# A nanobody against the Sphingomonas stress-induced morphogen

The target was the stress-induced morphogen from Sphingomonas: MAMTEADITAMIVAAIPDAVVHITDLAGDGDHYAATVTAESFRGQSRIAQQRRVYDALGGRMGGVLHALQLKTGVPTS

The starting nanobody, numbered sequentially along its chain, was: QVQLQESGGGLVEAGGSLRLSCLGSGLTSSILVYGWFRQAPGKEREFVASILVSDGFTNYADSVKGRFTISRDNAKNTVYLQMSSLKPEDTAVYYCAGVTTSYRKVWGQGTQVTVSS

Predicted complex (target, then binder):
């Protein structure tokens, strides 16, 4: 069962407390999402490491790790 | 508006078990995810476990997988952390957290767990 935008956001924030999440349902289908996740604790981490933390926060829930979620990560602009 | 209160902490010998409780009060219908965190002296607060309210999906830190179980009793507005096979390195203050519909995190005051060798 697919997670809602709210559920995805809440799971990420629960595991990465300083995360700010912007998420869009790409087709309005509850199955394919685009998310931008920024967190100060990502500072100094590679993009791959940042993205792995987000995928781990979702516990593999999004089917295959990469094809259900279009993900960008970064550090907050001050 | 939402308040969380932990209980069940204490002193336990290595190999033992404890069950922590987190009672929610106030606008608990706004909580999407409950979680447990812990903080040992001089260390950063770290994620332990979470449970998604909508369908009960759980997630765990690698360090506690197979030893700790998060669960929720919807009727009692209570979240539990069952801790088994406890180790001295599990010693920490354990905090309950809730992520609301505004994506803000609400924290409890914490309960001390001390595991003696």
């Amino acid at each position: 069962m697919a997670m809602t935008e709210a559920d995805i956001t809440a799971m990420i924030v629960a595991a990465i407390p300083d995360a700010v999440v912007h998420i869009t349902d790409l087709a309005g289908d509850g199955d394919h999402y685009a998310a931008t996740v920024t967190a100060e604790s990502f500072r100094g981490q590679s993009r791959i490491a940042q993205q792995r933390r987000v995928y781990d926060a979702l516990g593999g829930r999004m089917g295959g790790v990469l094809h259900a979620l279009q993900l960008k990560t970064g550090v907050p602009t001050s | 508006q939402v308040q969380l209160q932990e209980s069940g902490g204490g002193l336990v010998e290595a190999g033992g078990s404890l069950r922590l409780s987190c009672l929610g009060s106030g606008l608990t219908s706004s909580i999407l995810v409950y979680g447990w965190f812990r903080q040992a002296p001089g260390k950063e607060r770290e994620f332990v476990a979470s449970i998604l309210v909508s369908d009960g999906f759980t997630n765990y830190a690698d360090s506690v997988k197979g030893r700790f179980t998060i669960s929720r009793d919807n009727a009692k507005n209570t979240v539990y952390l069952q801790m088994s096979s406890l180790k001295p390195e599990d010693t920490a203050v354990y905090y309950c957290a809730g992520v609301t519909t505004s994506y803000r995190k609400v924290w409890g005051q914490g309960t001390q767990v001390t595991v003696s060798s």

Every structure and every effect on binding described here was predicted by computation, not measured.

## CDR2 and CDR1

The first candidate combined S54→R and N59→I in CDR2, and predicted binding improved. The serine had hydrogen-bonded to target D7; arginine formed a salt bridge there and reached the backbone of target A2, despite lying near the positive target R61. Isoleucine traded asparagine's hydrogen bonds to the backbone of target D56 and A57 for packing against target M11, A57 and L58. Neither substitution could be credited alone, and both entered the baseline.

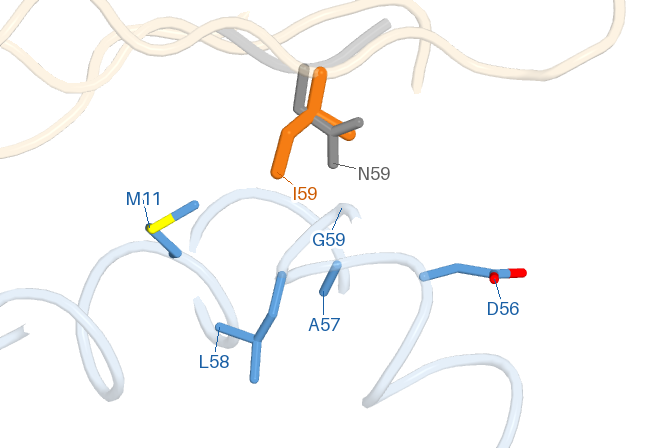
N59→I beside target M11 and D56 to G59, with the old side chain gray, the new one orange and target residues blue. The close-ups each come from a single predicted structure, whose polar contacts are dashed; the text follows the consensus of the predictions, so the two can differ.

Under L32→D in CDR1, the modelled interface became weaker. Leucine had rested on target A10, which aspartate only grazed, and binder F57 lost touch with target M11. A carboxylate was probably a poor partner for alanine's methyl group.

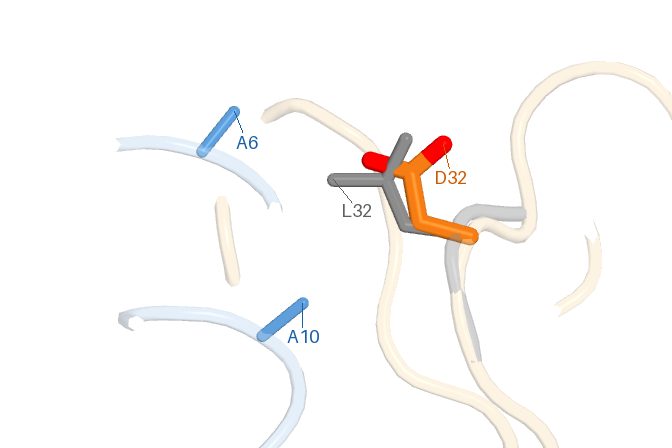
L32→D with target A6 and A10.

L52→T in CDR2 seemed to hurt predicted binding. Leucine had spanned target D7 and M11, whereas the shorter threonine reached only M11. Binder D55 also ended up near target D7, so repulsion may have compounded the lost packing.

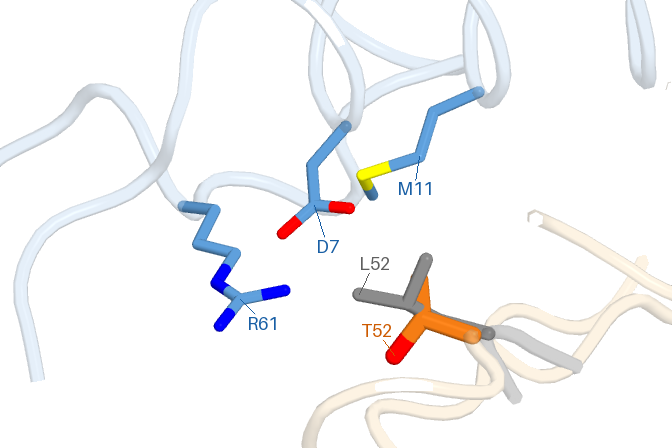
L52→T with target D7, M11 and R61.

## The target's helices and adjoining loops

What Y103→L in CDR3 did to computed binding was weaken it. The ring had lain along target A6, T9 and A10. Leucine kept the latter two but left target A6 to binder L32, a small change that did not clearly explain the result.

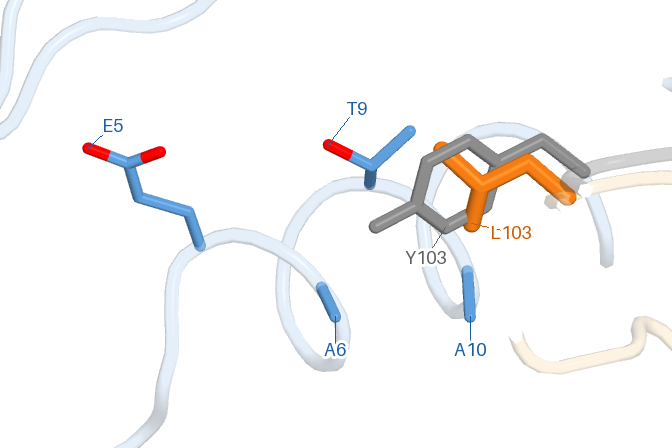
Y103→L with target E5, A6, T9 and A10.

With R54→G and I59→Y together, predicted binding worsened sharply. The complex could not be modelled reliably, so the new contacts were unknown. Glycine necessarily gave up the salt bridge to target D7, and tyrosine may have been too bulky for isoleucine's site, but their effects could not be separated.

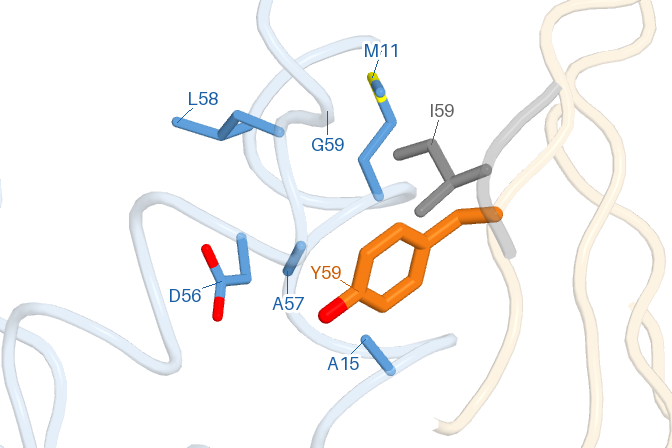
I59→Y with target M11, A15 and D56 to G59.

Under K105→R in CDR3, the modelled interface was about as strong as before. Lysine had lain against target V13 and P17. Arginine kept the proline contact, leaned on target A14 and hydrogen-bonded to the backbone of target V13 and A14. Those bonds brought no evident gain, and lysine stayed.

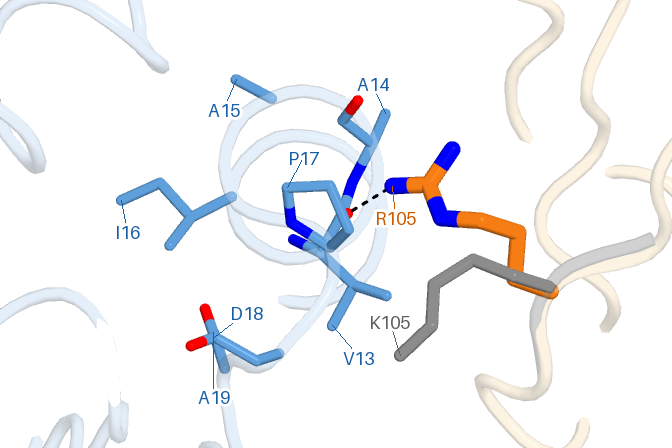
K105→R beside the target stretch from V13 to A19.

Y103→S looked neutral for predicted binding and was not kept. Serine merely brushed target T9 and V13, while binder L32 gained target A6 and binder R54 lost its hydrogen bond to target A2. The contacts did not explain why serine was tolerated where leucine was not.

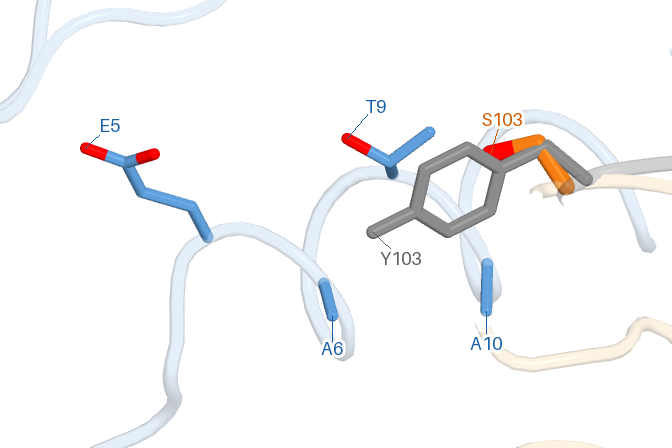
Y103→S with target E5, A6, T9 and A10.

The effect of S50→Y in CDR2 was to weaken computed binding. Serine had scarcely reached target A14; tyrosine covered target M11, A14 and A15 and hydrogen-bonded to the backbone of target A57. However, binder V33 and I59 both lost target M11, and binder W107 lost target P17. The ring apparently made its contacts by crowding out those of other residues.

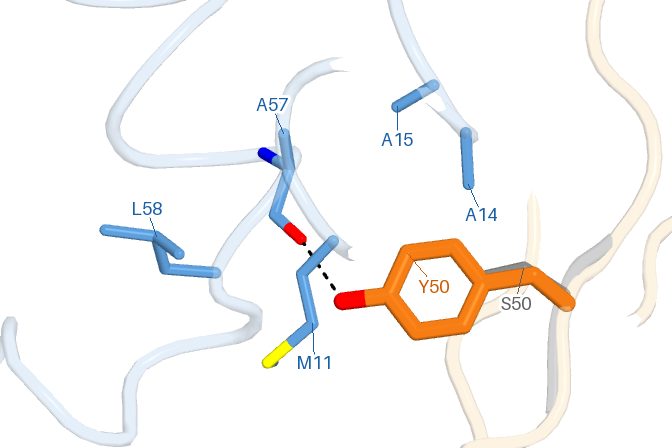
S50→Y with target M11, A14, A15, A57 and L58.

Predicted binding improved with V33→A in CDR1, which joined the baseline. Valine had touched target A10, M11 and A14, and alanine retained only A10. Binder R54 now packed against target D7 and binder F57 against target L58, although binder I59 lost target G59. Less bulk here may have let CDR2 settle more comfortably.

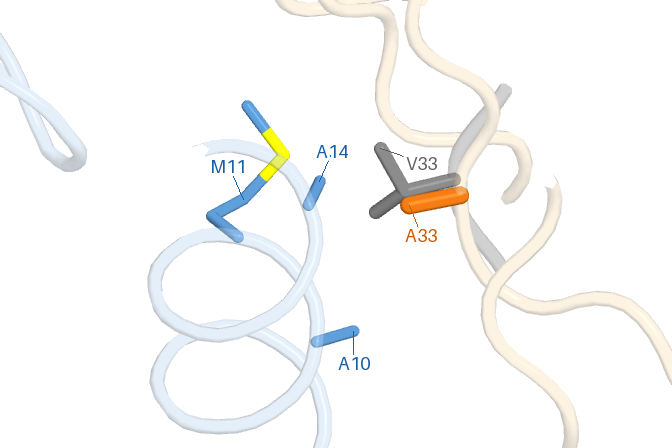
V33→A with target A10, M11 and A14.

## CDR2 and the target's N-terminal region

Under R54→H, the modelled interface weakened. Histidine still touched target D7 and hydrogen-bonded to it, but the salt bridge and the bond to the backbone of target A2 were gone. Binder F57 also left target L58. A shorter, mostly neutral side chain presumably could not replace arginine's charge and reach.

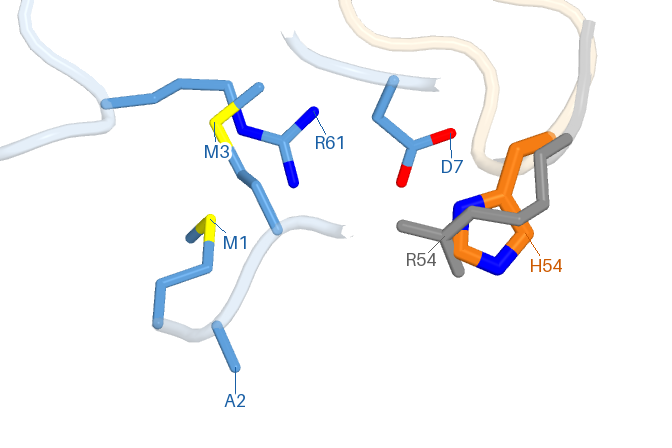
R54→H with target M1 to M3, D7 and R61.

R54→K appeared to hurt predicted binding. Lysine preserved the salt bridge to target D7 but missed the backbone of target A2, while binder A33 and F57 lost target A10 and L58, respectively. Positive charge alone seemed insufficient, perhaps because arginine's broad guanidinium could engage acid and backbone together.

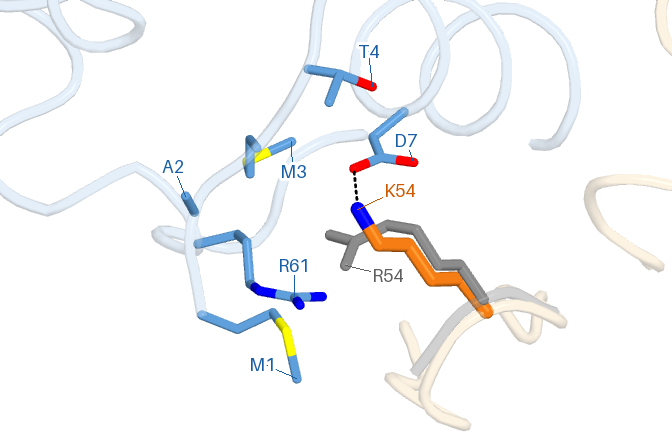
R54→K with target M1 to T4, D7 and R61.

What R54→P and I59→T together did to computed binding was weaken it greatly. No trustworthy binding arrangement emerged. Proline lacked arginine's charge and may have distorted the loop, while threonine offered less nonpolar surface to target M11, A57 and L58. Either or both could have been responsible.

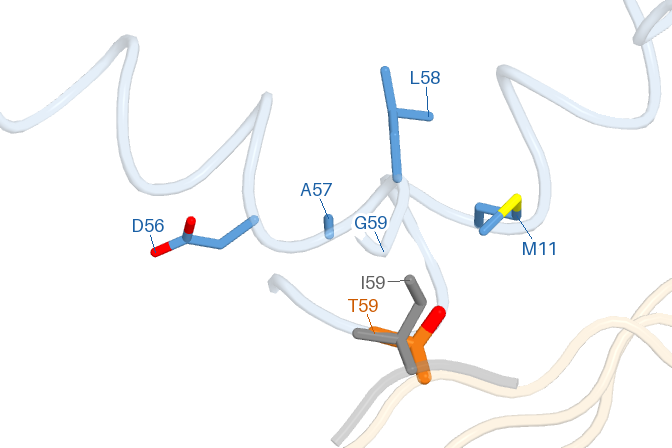
I59→T with target M11 and D56 to G59.

Predicted binding worsened with F57→I. Phenylalanine had contacted target M11, L58 and R61, whereas isoleucine hardly reached even M11. Binder D55 also lost its salt bridge with target R61 and lay near the acidic target D7. The broad ring probably helped seat this part of the loop.

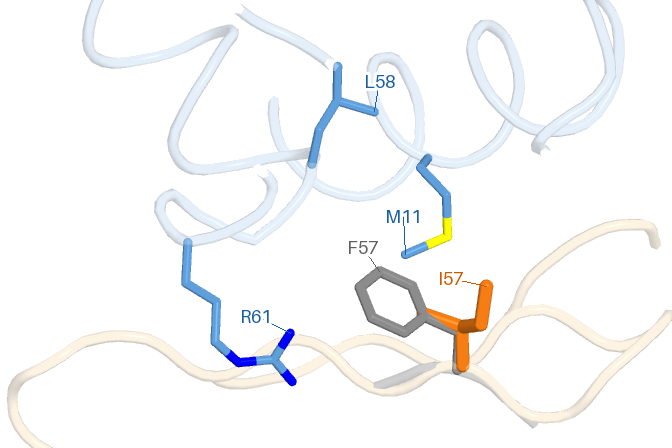
F57→I with target M11, L58 and R61.

Under D55→L, the modelled interface became stronger, and the substitution was carried forward. Leucine exchanged the salt bridge with target R61 for packing against target M3. Binder R54 lost its packing on target D7 but no longer sat near the like-charged target R61. Nonpolar contact may have been worth more here than an ion pair, which must compete with water.

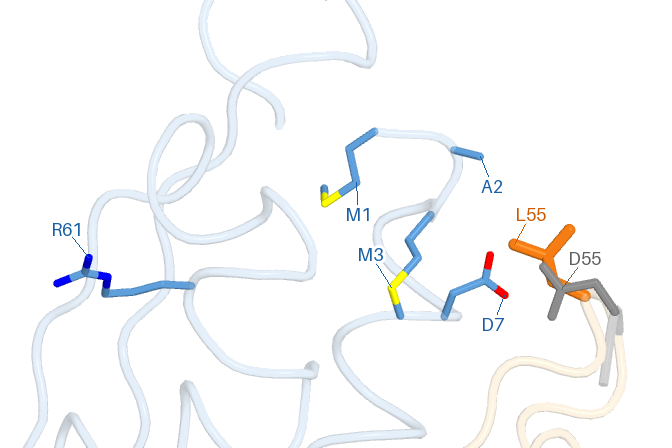
D55→L with target M1 to M3, D7 and R61.

## CDR3 and CDR2 along the target's first helix and flanking loops

Y103→F seemed to make little difference to predicted binding, so tyrosine remained. Phenylalanine kept the contacts with target A6 and T9 and added target A10, suggesting that the hydroxyl contributed little.

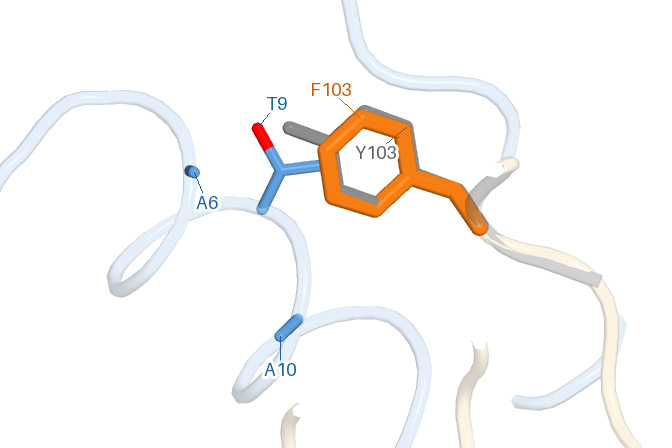
Y103→F with target A6, T9 and A10.

The computed effect of L55→E was to weaken binding. Glutamate touched target M1 in place of M3 and brought a negative charge close to target D7. As with the earlier aspartate, an acid seemed less suited than leucine to a site bordered by methionines and a carboxylate.

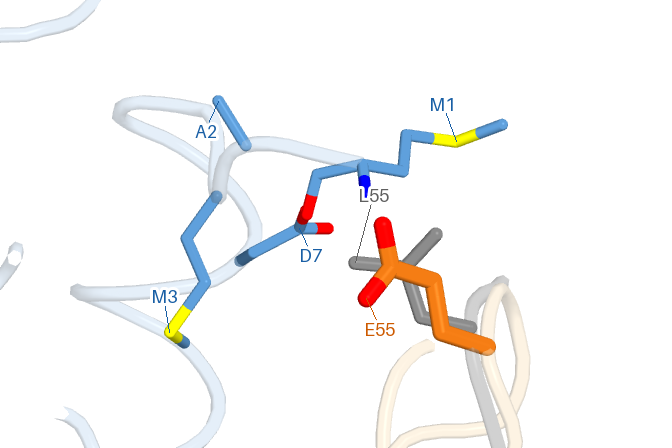
L55→E with target M1 to M3 and D7.

With K105→L, predicted binding improved, and this candidate became the baseline. Leucine preserved the packing against target V13 and P17 while giving up a hydrogen bond that lysine had by then made to the proline's backbone. Binder F47 also gained target A14. Since arginine's hydrogen bonds had not helped, this patch probably rewarded nonpolar contact more than polar bonding.

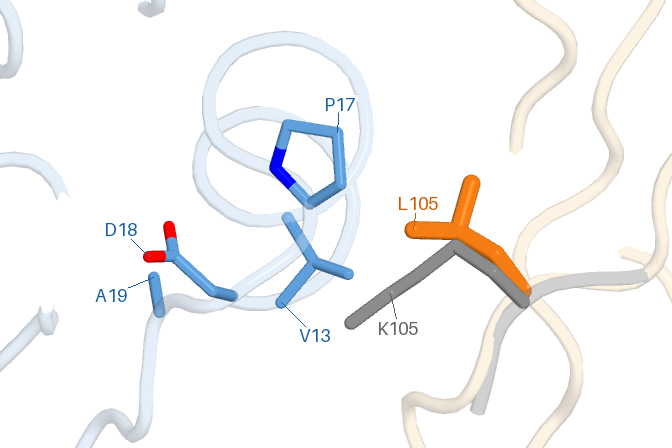
K105→L with target V13, P17, D18 and A19.

## The whole interface

The best design carried V33→A, S54→R, D55→L, N59→I and K105→L. It was predicted to bind far better than the starting nanobody, and its interface was modelled with confidence.

Its sequence was: QVQLQESGGGLVEAGGSLRLSCLGSGLTSSILAYGWFRQAPGKEREFVASILVRLGFTIYADSVKGRFTISRDNAKNTVYLQMSSLKPEDTAVYYCAGVTTSYRLVWGQGTQVTVSS

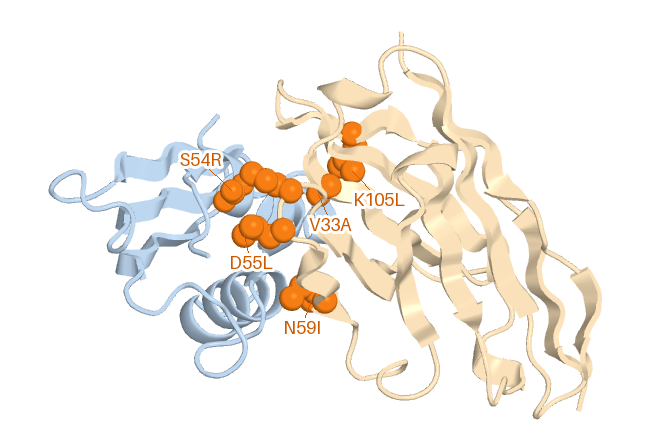
The final complex, with the target pale blue, the binder pale orange and side chains that differ from the start as orange spheres.

The predictions favored a largely nonpolar binder surface with a charged anchor, R54, linking target D7 to the backbone of target A2. Around it in CDR2, they favored L52 over target D7 and M11, L55 against target M1 and M3, and an aromatic F57, which finally lay against target M3 and V65. Binder I59 covered target M11, A57 and L58, though it was never tested alone.

Along the helix, the predictions favored binder L32 and a small A33 against target A10, and binder L105 against target V13 and P17. Binder V99 and framework residues F37, F47 and W107 supplied further packing but were never varied. Binder position 103 accepted tyrosine, phenylalanine or serine, though leucine fared worse.

They argued against acids at binder positions 32 and 55, a bulky ring at 50, smaller side chains at 52 and 57, and replacing R54, even with lysine.